The binder covers a stretch of target surface that runs from a cluster of loops to neighboring helices, where hydrophobic side chains lie among charged ones. The target is a thioredoxin-like fold domain-containing protein from 16SrIII, possibly represented here by just one domain.

Target sequence: MLQKIFLLTLDNCANCDQLKNILYKVYPQYLKHIQIINRPQMLHAETFNQLVSKYNIKKAPALINDKTGAILSEVRLDMIDAFLKKNISLPNEEL

The starting design is a 93-residue minibinder that meets this surface with an N-terminal loop and two helices.

Starting sequence: NFSDADASGDSGDEGELNTLLFKLIMEADTDAPNAREFRRLIRRAIRHLAENTRRGRRRAFRVIRRVARMRGLSRRQRRLLRRALRAIRRMLQ

A model of the two together, with the target as the first chain:
Amino acid sequence: MLQKIFLLTLDNCANCDQLKNILYKVYPQYLKHIQIINRPQMLHAETFNQLVSKYNIKKAPALINDKTGAILSEVRLDMIDAFLKKNISLPNEEL
Amino acid sequence: NFSDADASGDSGDEGELNTLLFKLIMEADTDAPNAREFRRLIRRAIRHLAENTRRGRRRAFRVIRRVARMRGLSRRQRRLLRRALRAIRRMLQ
Repeated sequence: MLQKIFLLTLDNCANCDQLKNILYKVYPQYLKHIQIINRPQMLHAETFNQLVSKYNIKKAPALINDKTGAILSEVRLDMIDAFLKKNISLPNEEL
Repeated sequence: NFSDADASGDSGDEGELNTLLFKLIMEADTDAPNAREFRRLIRRAIRHLAENTRRGRRRAFRVIRRVARMRGLSRRQRRLLRRALRAIRRMLQ
């Protein structure tokens, strides 16, 4: 499985929108490595529920590294930066 | 039960700084001529803040001051940046 980094979101979730915008506007190089799963999407409902159950996720948004078990449930810029750097390897030119 | 994140964030100067930076990012025009420089400097400031050290906060202050001096910023953006600088200064005291 190539994707191990997930972002779990809900509809009508201001913090989810903020996190997606931070990724788009500040960290666009990381987006292709993140599978965003929004709860209402039926195609990914099983994966969403498995991740919520596996990691006991209580709130959205949640960034998850399913390879290591690392989780970020806070929408703080410093924590987002740290999570991305630790959990996603980029080509050397984008560091 | 999986739910929305609470509205509660960090309190005090650290929470205010996070809110101000979020506003700056949400309001940024990705098509502006200065957009690439703005993005790089904001990312650098965030990286310094993520160290969670006094030295990191001092370095982030210098980067955000540099952002505040960029051309093409609106009056609102400059006010938000000045507020962010004041918040970091209080965190350094």

All structures and outcomes described here are computed predictions, with no experiment behind them. Each step mutates the reference, meaning the best binder so far, and is compared with it.

What happens with glutamine in place of Ser3? This loop serine forms backbone hydrogen bonds with target Lys58 and Ala60, and its side chain also bonds to the Lys58 backbone.

Result: Predicted binding is about the same, and the reference stays. Glutamine loses the side-chain bond but keeps the backbone pairing, while binder Phe2 gains contact with target Lys58. The backbone probably matters more here than the hydroxyl.

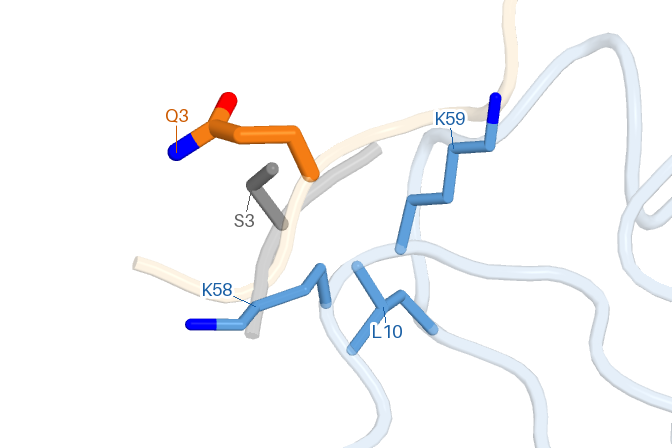
Glutamine (orange) in place of Ser3 (gray), with target Leu10, Lys58 and Lys59 (blue). Only one of the repeated predictions is pictured each time, with dashes for its possible hydrogen bonds; the text follows the consensus of the predictions, so the two can differ.

How does the design fare with glutamine in place of Ile25 and methionine in place of Arg43? Ile25, in the first helix, rests against target Ile22, Lys25, Val26 and Leu77. Arg43, in the second, lies against target Val26 and Tyr27 and hydrogen-bonds to the Val26 backbone.

Result: The pair comes out far behind in the prediction, with no reliable bound arrangement. A polar amide on a hydrophobic patch could be responsible, as could the loss of arginine's hydrogen bond.

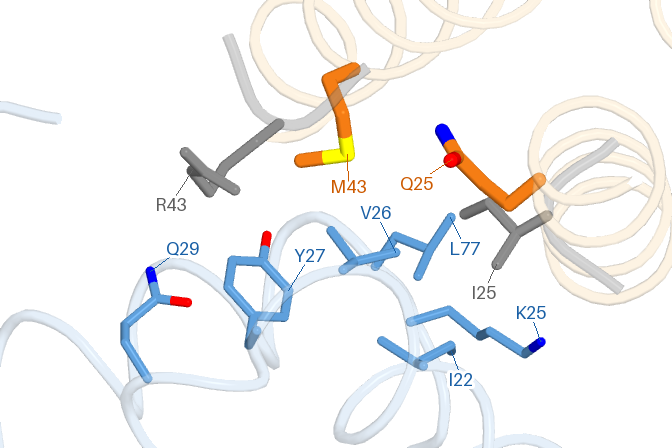
Glutamine in place of Ile25 and methionine in place of Arg43, with target Ile22, Val26, Tyr27 and Leu77.

What about leucine in place of Arg39, a second-helix residue that contacts target Lys25, Val26 and Pro28?

Result: Predicted binding is much stronger, and this variant becomes the reference. Leucine only grazes target Lys25 and Val26. Elsewhere, binder Arg47 gains contact with target Asp81, and binder Ile25 loses contact with target Ile22. With so little packing by leucine, the benefit may come from removing a positive charge beside the target lysine.

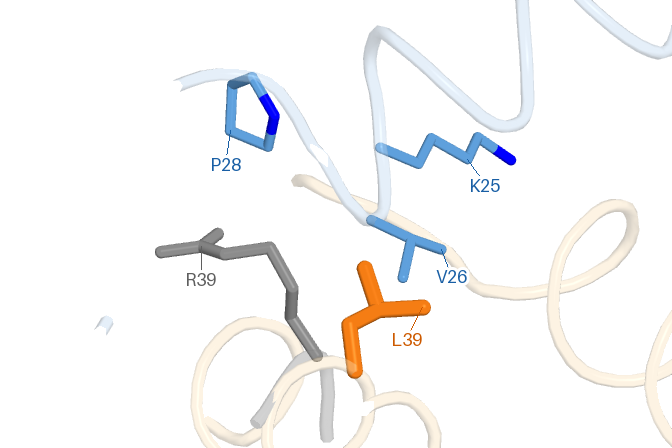
Leucine in place of Arg39, with target Lys25, Val26 and Pro28.

What follows from aspartate in place of Ser3 together with valine in place of Arg47? Ser3 pairs with the backbone of target Lys58 and Ala60. Arg47, in the second helix, forms a salt bridge with target Asp81 and lies against the like-charged target Lys85.

Result: The combination is computed to be strongly unfavorable. Asp3 keeps only the Ala60 pairing, Val47 hardly reaches either of arginine's partners, and binder Met26 and Ile46 lose contact with target Ile22 and Asp81, respectively. Both the missing salt bridge and the reduced backbone pairing are plausible causes.

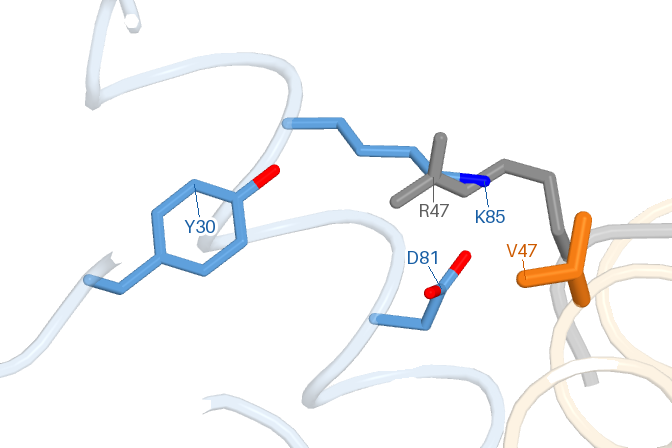
Valine in place of Arg47, with target Tyr30, Asp81 and Lys85.

What does isoleucine in place of Arg43 do? In this reference, the arginine bonds to the backbone of target Val26 and touches target Val26, Tyr27 and Leu95.

Result: Predicted affinity is much lower, and no dependable placement of the binder emerges. Isoleucine is shorter and has no side-chain hydrogen-bond donor, which suggests that hydrophobic contact alone is insufficient here.

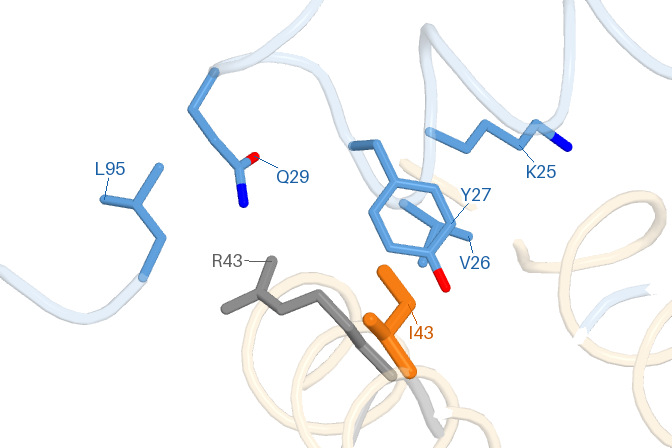
Isoleucine in place of Arg43, overlaid on the reference pose, with target Val26, Tyr27 and Leu95.

How does proline in place of Phe22 compare? The phenylalanine projects from the first helix onto target Gln18 and Ile22.

Result: This step falls far behind in the prediction and leaves the binding geometry uncertain. Proline lacks the backbone NH that a helix uses for hydrogen bonding, so it probably distorts this part of the binder.

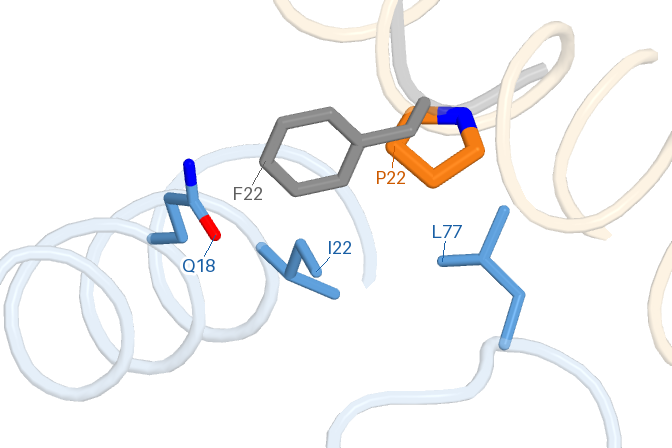
Proline in place of Phe22, overlaid on the reference pose, with target Gln18, Ile22 and Leu77.

What is the effect of phenylalanine in place of Asp10, a loop residue that forms a salt bridge with target Arg76?

Result: Predicted affinity is essentially unchanged, so Asp10 stays. The ring lies against target Arg76, and that contact may make up for the lost charge pair.

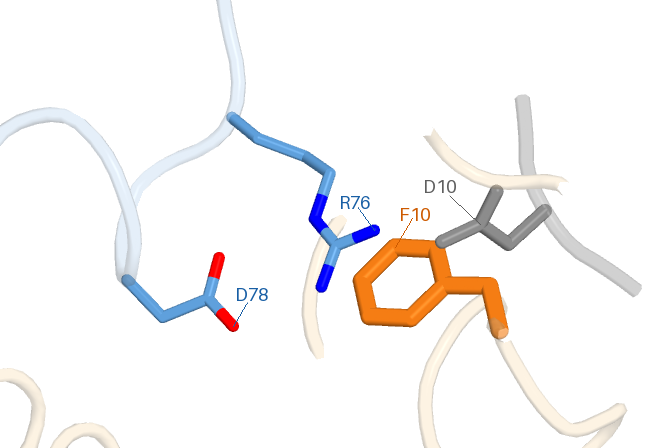
Phenylalanine in place of Asp10, with the earlier binder overlaid on the new pose beside target Arg76 and Asp78.

What happens with tryptophan in place of Arg43, the residue that bonds to the target's Val26 backbone and contacts its Tyr27 and Leu95?

Result: Predicted binding is much weaker, and the complex cannot be modelled with confidence. The rigid, bulky ring probably cannot reproduce the way flexible arginine reaches the target backbone.

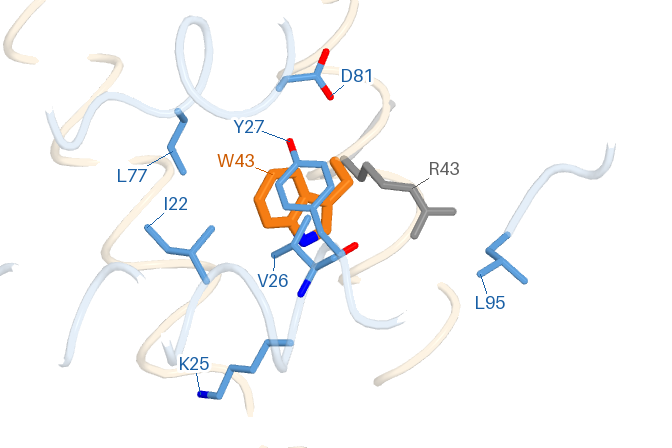
Tryptophan in place of Arg43, overlaid on the reference pose, with target Val26, Tyr27, Leu77 and Asp81.

What about asparagine in place of Asp10 with lysine in place of Ala50? Asp10 pairs with target Arg76, while Ala50, in the second helix, sits against target Asp78.

Result: Together they are computed to be highly unfavorable, and no trustworthy pose results. Lysine may be too large for alanine's space, despite the nearby negative charge. The earlier tolerance of phenylalanine at position 10 points that way, although neither mutation is tested alone.

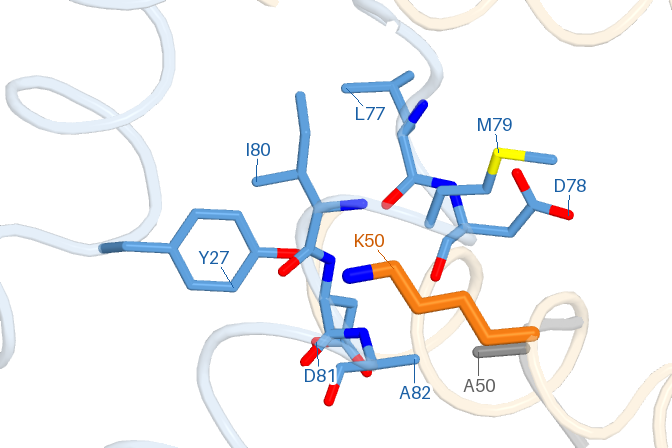
Lysine in place of Ala50, overlaid on the reference pose, with target Leu77, Asp78 and Asp81.

How does valine in place of Arg43 fare, given arginine's contacts with target Val26, Tyr27 and Leu95?

Result: The variant comes out far behind in the prediction, without a well-defined binding mode. Valine cannot supply the hydrogen bond to the target backbone, and its short, branched side chain may also suit the helix poorly.

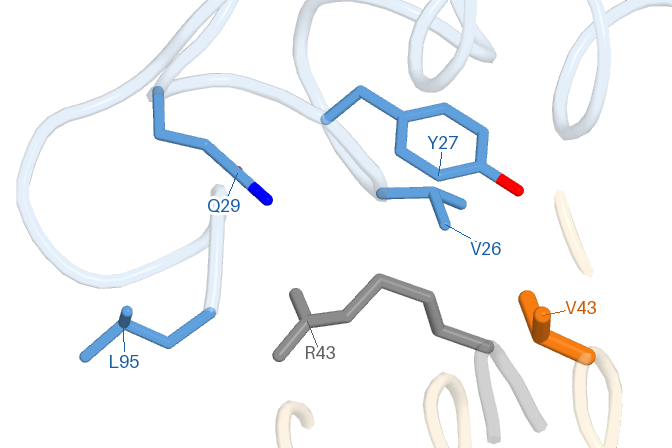
Valine in place of Arg43, with target Val26, Tyr27, Gln29 and Leu95.

What comes of proline in place of Asp4 and asparagine in place of Phe22? Asp4, in the N-terminal loop, touches target Cys13, and Phe22 lies against target Gln18 and Ile22.

Result: Predicted affinity is higher, and both mutations enter the reference. Pro4 contacts target Leu10 as well as Cys13, while Asn22 hydrogen-bonds to target Gln18 and touches target Leu77. Target Ile22 regains contact with binder Ile25 but loses binder Met26, and binder Ala5 loses a backbone hydrogen bond to target Asn15. Proline may steady the loop and asparagine may fit more easily than a ring, but their contributions cannot be separated.

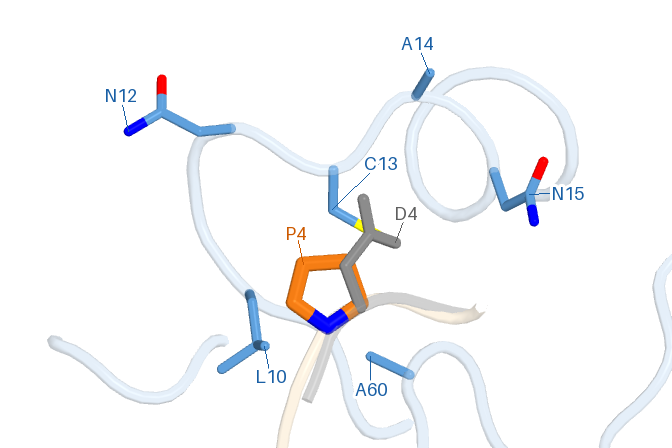
Proline in place of Asp4, with target Leu10, Cys13 and Asn15.

On this new reference, what does phenylalanine in place of Asp10 do? The aspartate still forms its salt bridge with target Arg76.

Result: The two designs are about level in the prediction, and the mutation is not kept. Ring contact with target Arg76 again replaces the salt bridge, apparently an even trade.

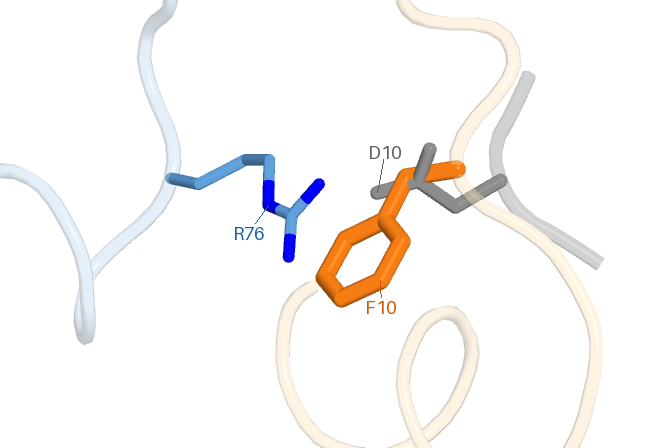
Phenylalanine in place of Asp10, with target Arg76.

What happens with arginine in place of Leu21 and valine in place of Ile46? These residues meet target Leu77 from the first and second helices, respectively, and Ile46 also touches target Asp81.

Result: Predicted binding is far weaker, with no reliable docked structure. Adding a charge and shortening a side chain could each disturb the hydrophobic cover around target Leu77, so either or both may be responsible.

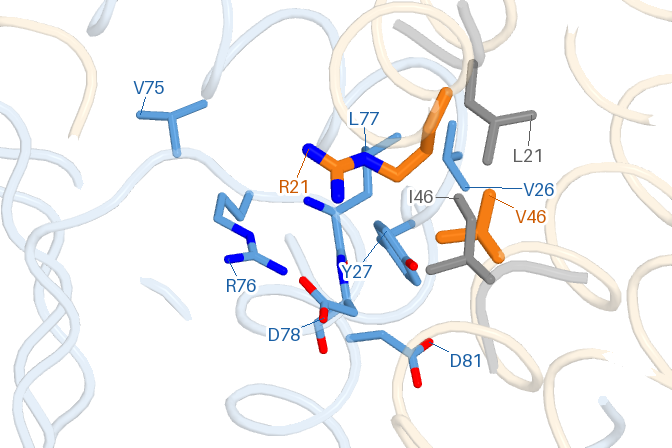
Arginine in place of Leu21 and valine in place of Ile46, overlaid on the reference pose, with target Arg76, Leu77 and Asp81.

How do tyrosine in place of Asn18 and methionine in place of Arg40 compare with the reference? Asn18, in the first helix, hydrogen-bonds to the backbone of target Leu77. Arg40, in the second, only brushes target Leu95.

Result: There is little change in predicted affinity, and the reference stands. Tyr18 lies along target Arg76, Leu77 and Asp78, while Met40 makes no consistent contact. The added packing may offset the lost hydrogen bond.

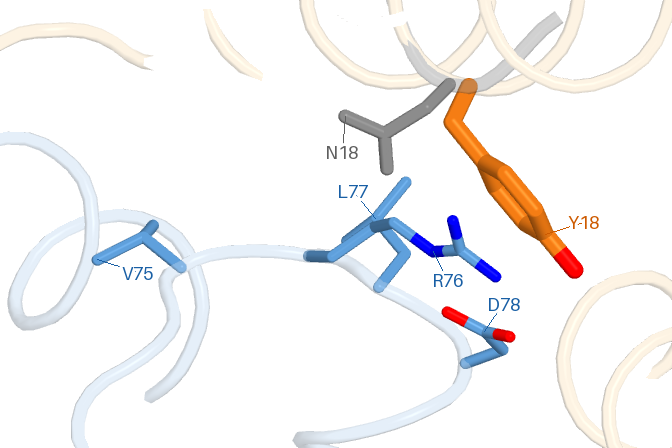
Tyrosine in place of Asn18, with target Val75, Arg76, Leu77 and Asp78.

What about histidine in place of Arg43, which here rests on target Val26 and Tyr27 and bonds to the Val26 backbone?

Result: The mutation is computed to be unfavorable. Histidine still touches both residues and gains a hydrogen bond to target Asp81, but the bond to the Val26 backbone is gone. As with the other replacements, the likely loss is arginine's combination of reach and hydrogen bonding.

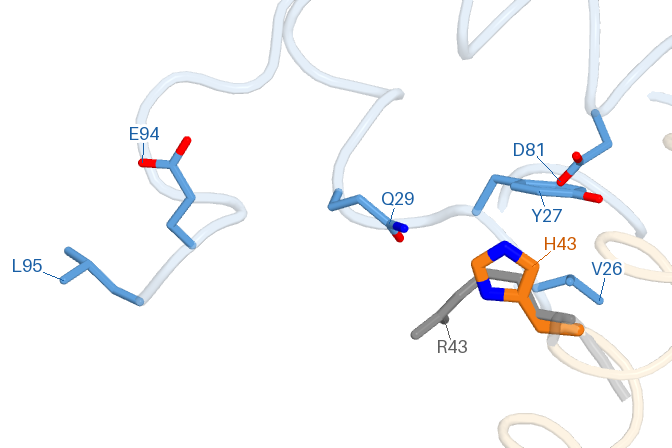
Histidine in place of Arg43, with target Val26, Tyr27 and Asp81.

What is the effect of isoleucine in place of Asn22? The asparagine hydrogen-bonds to target Gln18 and touches target Leu77.

Result: This variant comes out ahead in the prediction and becomes the reference. Isoleucine gives up the hydrogen bond but packs against target Gln18, Ile22 and Leu77. Binder Asn18 gains a bond to the backbone of target Val75, and binder Ala50 gains contact with target Asp81. A compact hydrophobic side chain probably suits this largely nonpolar patch better than an amide does.

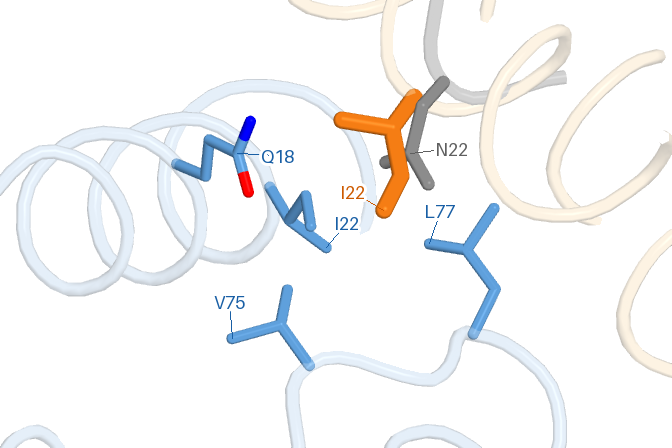
Isoleucine in place of Asn22, with target Gln18, Ile22, Val75 and Leu77.

The best design overall carries proline in place of Asp4, isoleucine in place of Phe22 and leucine in place of Arg39. Its predicted binding is much stronger than that of the starting design, and its interface is modelled with confidence.

Final sequence: NFSPADASGDSGDEGELNTLLIKLIMEADTDAPNAREFLRLIRRAIRHLAENTRRGRRRAFRVIRRVARMRGLSRRQRRLLRRALRAIRRMLQ

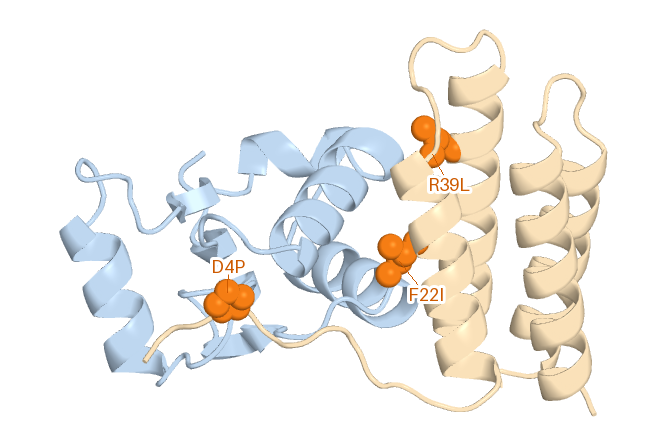
The whole final complex, with the target pale blue, the binder pale orange and the side chains that differ from the start as orange spheres.

What does this target want from a binder? Along the target's loops, the predictions favor backbone pairing from binder positions 3 and 5 to target Lys58 and Ala60. Binder Phe2, never varied, lies among target Leu8, Leu10, Phe48 and Ile57. Proline fits at position 4, though its predicted benefit is seen only alongside a second mutation. Position 10 accepts either aspartate or phenylalanine against target Arg76.

Around target Ile22, Val26 and Leu77, the predictions favor a hydrophobic face built from binder Leu21, Ile22, Ile25 and Ile46, with the clearest evidence for isoleucine at position 22. On the second helix, they favor leucine over arginine at position 39, beside target Lys25, but arginine at position 43, where it reaches the backbone of target Val26. The best design also keeps Arg47 paired with target Asp81 and a small residue at position 50.

The predictions argue against replacing binder Arg43 or putting proline at position 22. On the less direct evidence of paired mutations, they also discourage polar or charged side chains at positions 21 and 25, a shorter one at 46, lysine at 50, and aspartate at 3 combined with loss of the salt bridge at 47.